The target is a nucleotidyltransferase from unclassified Eubacteriales.

Target sequence: MRVEIIIGGGVESMADGVIELIVTIVEDYAREIRKRENEVAGIYLYGSYAKGVSSSDSDIDVAIVIDRKEVDVFDEQLKYMRYRRKIDTRIEPHIFIKDELSSDIFWGSIKNQLIKIA

Starting binder sequence: NRRRFLLGFSREEFYRVMLKYFLRRLPKRFLEFAEANGGKVSAEEYAAFFNEQFAAFQQEFNERMEKLEAQ

All structures and outcomes here are predictions from a structural model, and none has been measured.

## Mutant 1: Tyr21Ile

Should Tyr21Ile be adopted, the target is predicted to be held about as tightly. Tyr21, on the binder's second helix, rests against the target's Val73 and hydrogen bonds to Gln77 and the Ile95 backbone. Isoleucine gives up those bonds but keeps Val73 and reaches Phe74, perhaps an even trade. The starting design stays.

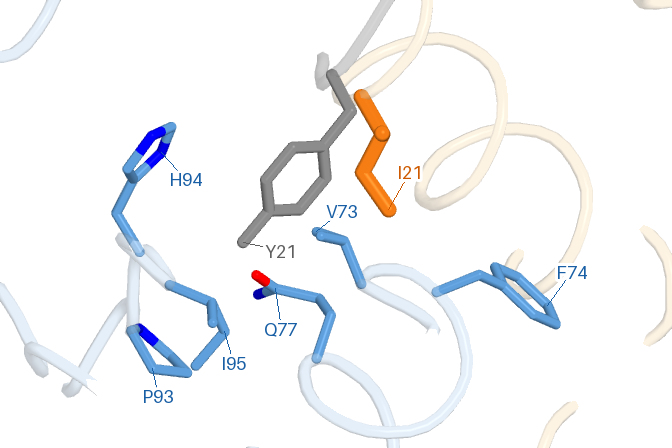
Tyr21Ile near Val73, Phe74, Gln77 and Ile95, with the old side chain gray, the new one orange and target residues blue. Throughout, dashed lines are the polar contacts of just the one model drawn; the description keeps to bonds found in a majority of the models.

## Mutant 2: Leu31Ile

If Leu31Ile is applied, predicted binding stays flat. Both side chains only graze the target's Ile105, so reshaping this peripheral residue seems to matter little.

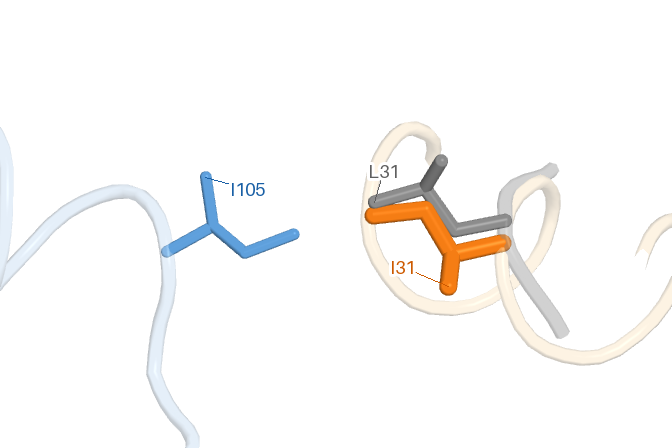
Leu31Ile beside the target's Ile105.

## Mutant 3: Lys28Asp

The predicted effect of Lys28Asp is weaker binding. Lys28 hydrogen bonds to the target's Ser103 and lies against Ile105. The mutant cannot be placed reliably, possibly because aspartate is too short and brings negative charge near the target's Asp104.

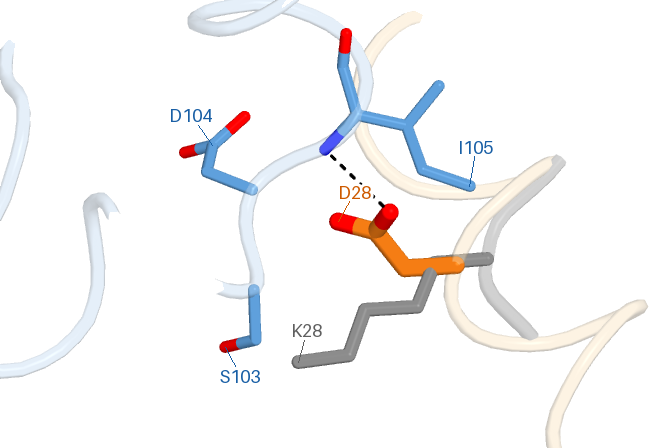
Lys28Asp with the target's Ser103, Asp104 and Ile105.

## Mutant 4: Phe9Leu

With Phe9Leu, the target is expected to be held more weakly. Phe9, in the loop before the binder's second helix, covers the target's Leu78 and Met81. The mutant's position is uncertain, but this greasy patch may need a broad ring.

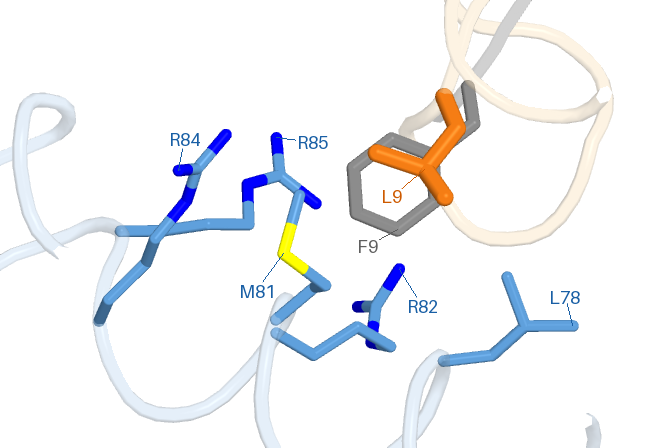
Phe9Leu near the target's Leu78 and Met81.

## Mutant 5: Tyr21Phe

If Tyr21Phe is applied, modelled binding goes down. Removing the hydroxyl rules out tyrosine's side-chain hydrogen bonds, and no clear binding arrangement emerges. Isoleucine was tolerated without those bonds, so their loss alone cannot explain this result.

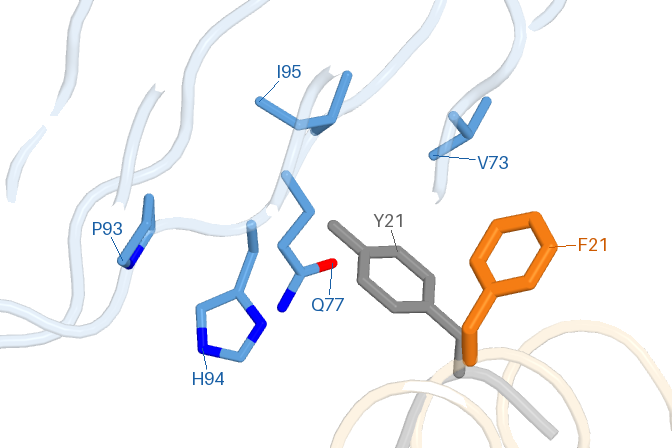
Tyr21Phe among the target's Val73, Gln77 and Ile95.

## Mutant 6: Arg25Ile

The computed effect of Arg25Ile is a reduction in binding. Arg25 only brushes the target's Val73, and the isoleucine mutant has no dependable placement. So faint a contact does little to explain the drop.

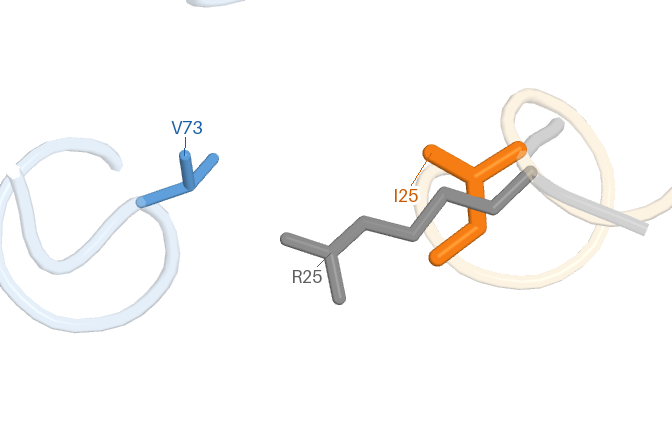
Arg25Ile beside the target's Val73.

## Mutant 7: Pro27Leu

Should Pro27Leu be adopted, the predicted grip is about the same. Proline skims the target's Ile105, while leucine makes no lasting contact. Elsewhere, the target's Arg84 gains a salt bridge to the binder's Glu13 but also sits near the like-charged Arg16, changes that may offset each other.

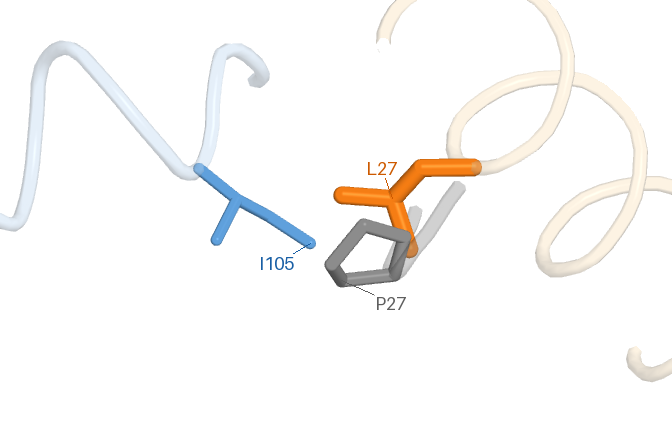
Pro27Leu near the target's Ile105.

## Mutant 8: Arg24Lys

If Arg24Lys is applied, binding is expected to fall. Arg24 hydrogen bonds to the target's Tyr46 and lies against His94 and Phe106. Lysine keeps the charge, yet the model cannot settle on a complex, suggesting that arginine's reach and flat tip matter.

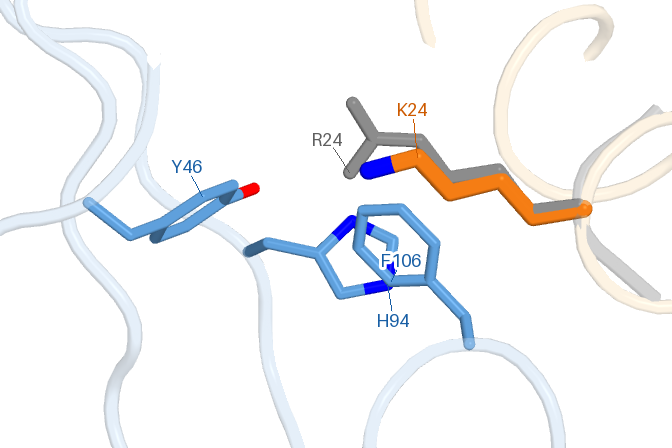
Arg24Lys, laid onto the earlier design's pose, with the target's Tyr46, His94 and Phe106.

## Mutant 9: Arg25Trp

The predicted effect of Arg25Trp is an improvement. Where arginine hardly met the target's Val73, tryptophan presses against both Val73 and Phe74, and the binder's Tyr21 also reaches Phe74. Since isoleucine fared worse, the large ring probably matters more than greasiness alone. This becomes the best design so far.

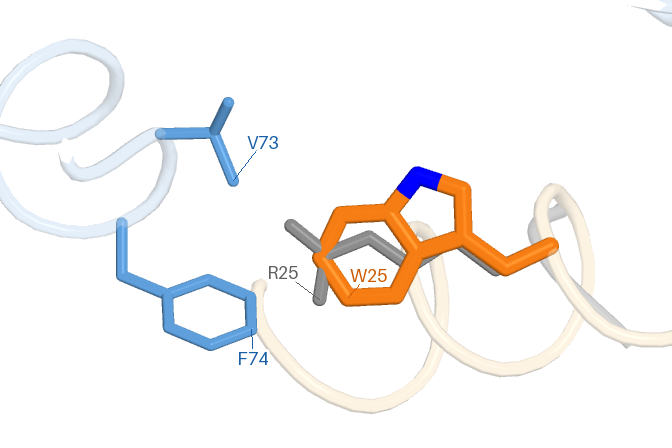
Arg25Trp with the target's Val73 and Phe74.

## Mutant 10: Lys20Arg

With Lys20Arg, the model expects a looser hold. Lys20 forms a salt bridge with the target's Glu92, hydrogen bonds to the Pro93 backbone and touches His94. Arginine loses the backbone bond but adds a salt bridge to Asp61 and a hydrogen bond to His94. The contacts do not readily explain the decline.

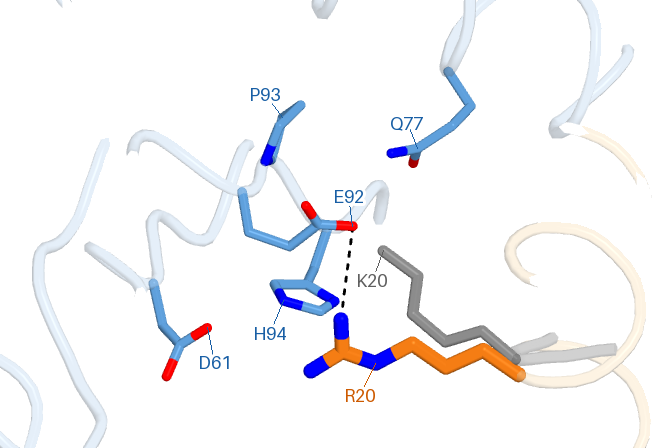
Lys20Arg among the target's Asp61, Glu92, Pro93 and His94.

## Mutant 11: Arg64Lys

If Arg64Lys is applied, predicted binding rises sharply. Arg64, on the binder's third helix, pairs with the target's Asp72 and Asp75 and leans on Phe74. Lysine keeps all but Asp75.

The gain may come from a wider adjustment. The binder's Leu6 and Gly8 form backbone hydrogen bonds to the target's Arg85 and Arg84, Phe14 reaches Gln77, and Trp25 leaves Val73 and Phe74. The best design so far now carries Arg25Trp and Arg64Lys.

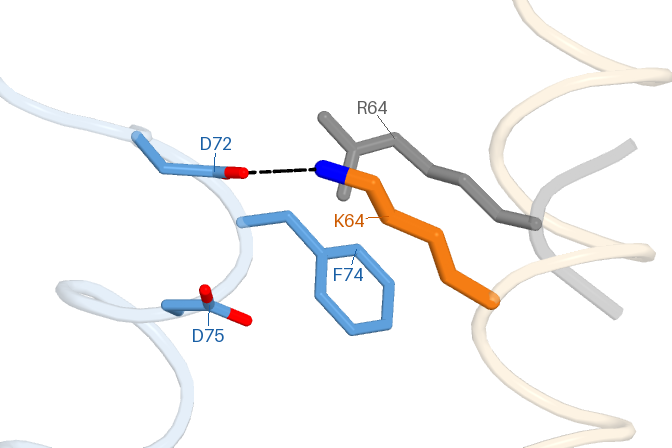
Arg64Lys with the target's Asp72, Phe74 and Asp75.

## Mutant 12: Arg24His

The modelled effect of Arg24His is a large loss of binding. Arg24 now hydrogen bonds to the target's Ile95 backbone, lies against Phe96 and Phe106, and pairs with Asp104. Histidine, shorter and mostly uncharged, yields no trustworthy complex. As with lysine, arginine's combination of length, shape and charge seems hard to replace.

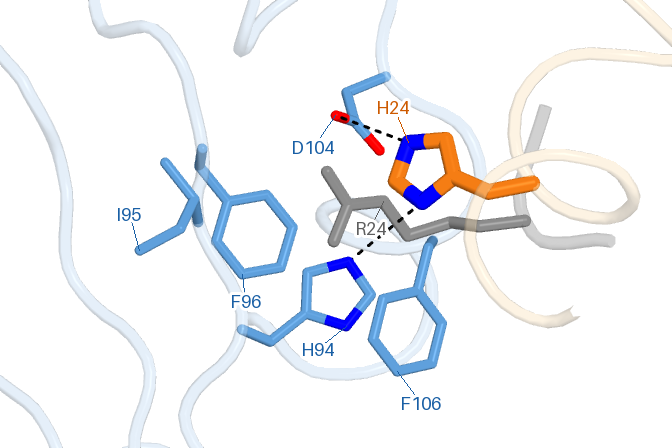
Arg24His among the target's Ile95, Phe96, Asp104 and Phe106.

## Mutant 13: Lys20His

Should Lys20His be adopted, the target is predicted to be held far more weakly. Lys20 pairs with the target's Glu92 and touches His94, whereas the mutant's placement is unresolved. Given the arginine result, this site may want both positive charge and lysine's slim shape.

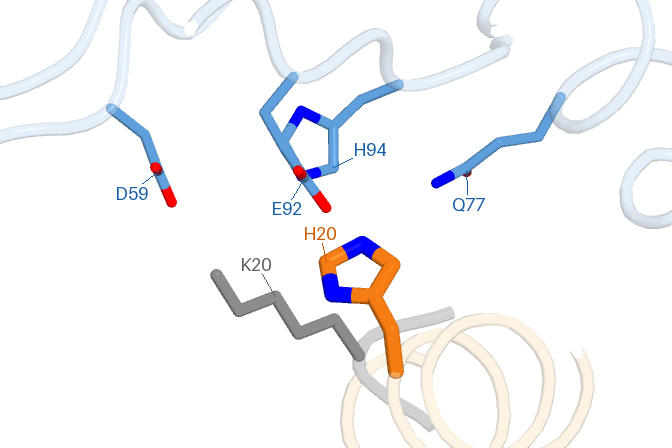
Lys20His near the target's Glu92 and His94.

## Mutant 14: Tyr21Ile in the updated binder

If Tyr21Ile is applied to the best design so far, computed binding goes down. Tyrosine now contacts only the target's Val73. Isoleucine touches Gln77 instead, and the binder's Val17 loses the target's Met81. A mutation that was neutral earlier can apparently become costly once its surroundings shift.

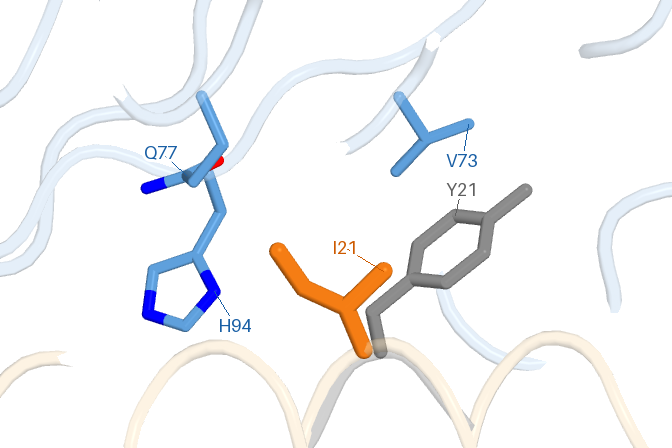
Tyr21Ile with the target's Val73 and Gln77.

## Mutant 15: Arg16Tyr

The expected effect of Arg16Tyr is a steep reduction in binding. Arg16, on the binder's second helix, forms a salt bridge with the target's Glu92. Neutral tyrosine cannot do so, which may be why the mutant finds no convincing position.

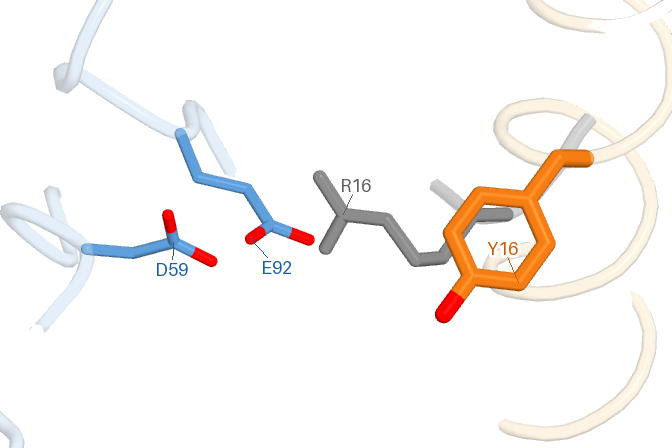
Arg16Tyr near the target's Asp59 and Glu92.

## Mutant 16: Phe9Ser

With Phe9Ser, the predicted hold is much weaker. Serine trades the ring's contacts with the target's Leu78 and Met81 for a hydrogen bond to Arg84, and the binder's Leu6 and Gly8 lose their backbone bonds. Together with the leucine result, this suggests the loop needs a large hydrophobic anchor.

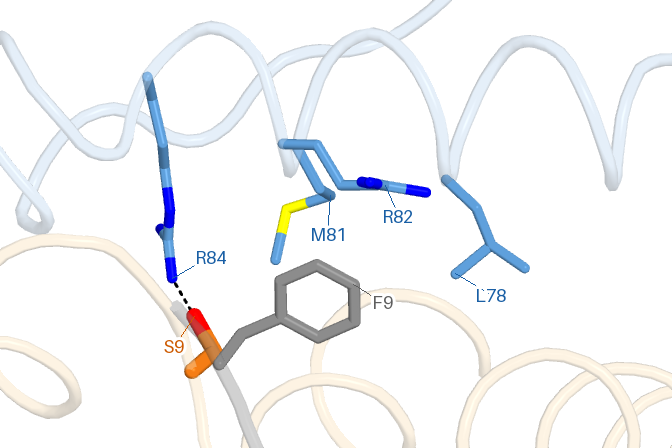
Phe9Ser with the target's Leu78, Met81 and Arg84.

## Mutant 17: Trp25Lys

If Trp25Lys is applied, modelled binding drops. Trp25 now lies across the target's Glu100, Ser103 and Asp104. Lysine forms salt bridges with both acids, but exposed charge pairs compete with water and may be worth less than the ring's broad contact.

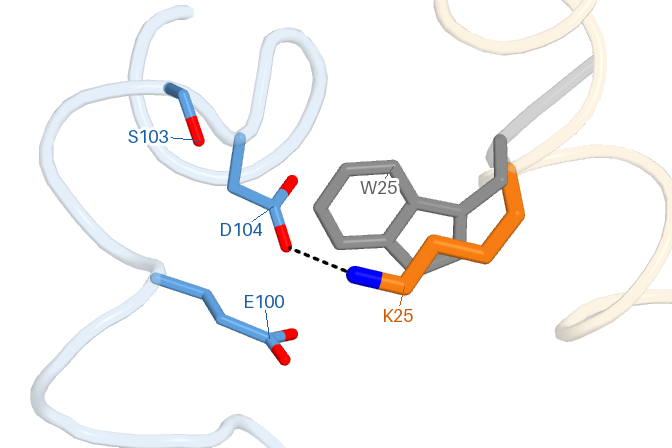
Trp25Lys beside the target's Glu100, Ser103 and Asp104.

## Mutant 18: Leu7Gly

The predicted effect of Leu7Gly is stronger binding. Leu7, in the binder's loop, rests against the target's Arg82, while glycine only grazes Arg82 and Arg85. The binder's Phe5 and Leu6 now make backbone hydrogen bonds to Arg82, replacing the earlier ones to Arg84 and Arg85. Glycine's flexibility may allow this rearrangement, and the mutation joins the best design so far.

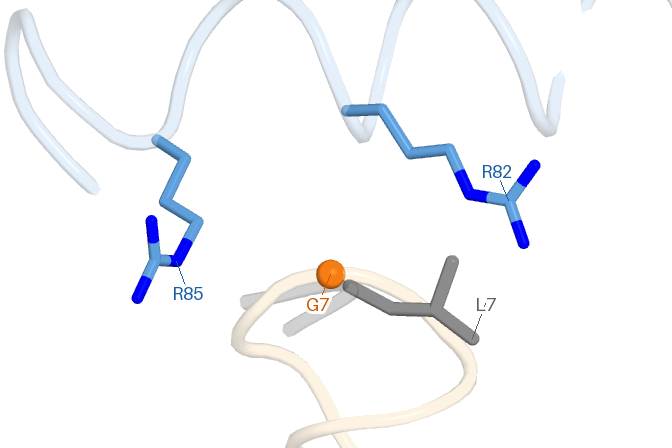
Leu7Gly with the target's Arg82 and Arg85.

## Mutant 19: Met18Tyr

Should Met18Tyr be adopted, the target is expected to be held far more weakly. Met18 nestles against the target's Val73, Phe74 and Gln77. Tyrosine loses Gln77, while the binder's Glu13 and Lys20 part from Met81 and His94, respectively. The rigid ring may nudge the second helix out of place.

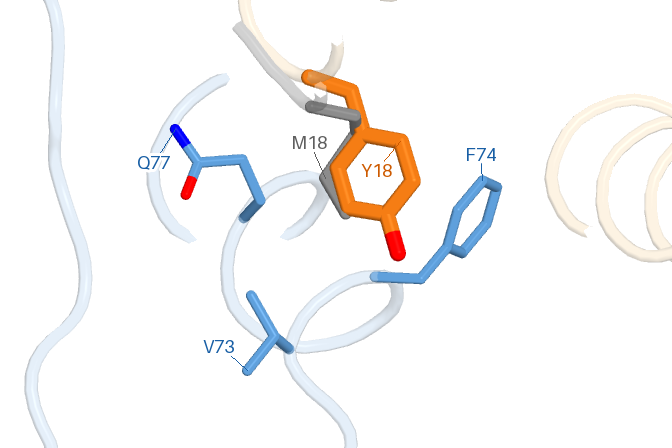
Met18Tyr among the target's Val73, Phe74 and Gln77.

## What this target wants

The best design overall combines Leu7Gly, Arg25Trp and Arg64Lys. It is predicted to bind far better than the starting design, with a confidently modelled interface.

Final binder sequence: NRRRFLGGFSREEFYRVMLKYFLRWLPKRFLEFAEANGGKVSAEEYAAFFNEQFAAFQQEFNEKMEKLEAQ

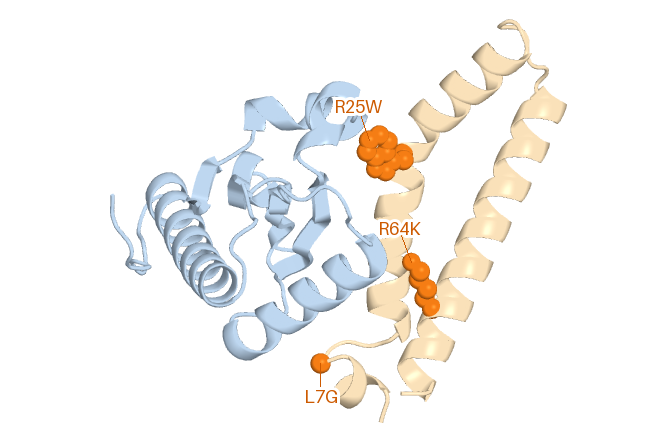
The final complex, with the target pale blue, the binder pale orange and side chains that differ from the start shown as orange spheres.

The predictions favor hydrophobic cover for the target helix bearing Val73, Phe74, Leu78 and Met81. The binder supplies it with an aromatic Phe9 and a flexible Met18, alongside Phe14, Val17, Tyr21 and the third helix's Phe61, Met65 and Leu68.

Around that core, they favor particular positive side chains on the binder: Arg16 and Lys20 toward the target's Glu92, Arg24 toward Asp104 and the nearby aromatic rings, and Lys64 toward Asp72. They also favor tryptophan at binder position 25 and glycine at 7, where the neighboring backbone bonds to the target's Arg82.

The model argues against shrinking the binder's Phe9, putting tyrosine at 18 or aspartate at 28, and assuming lysine and arginine are interchangeable. Extra salt bridges alone do not ensure better predicted binding.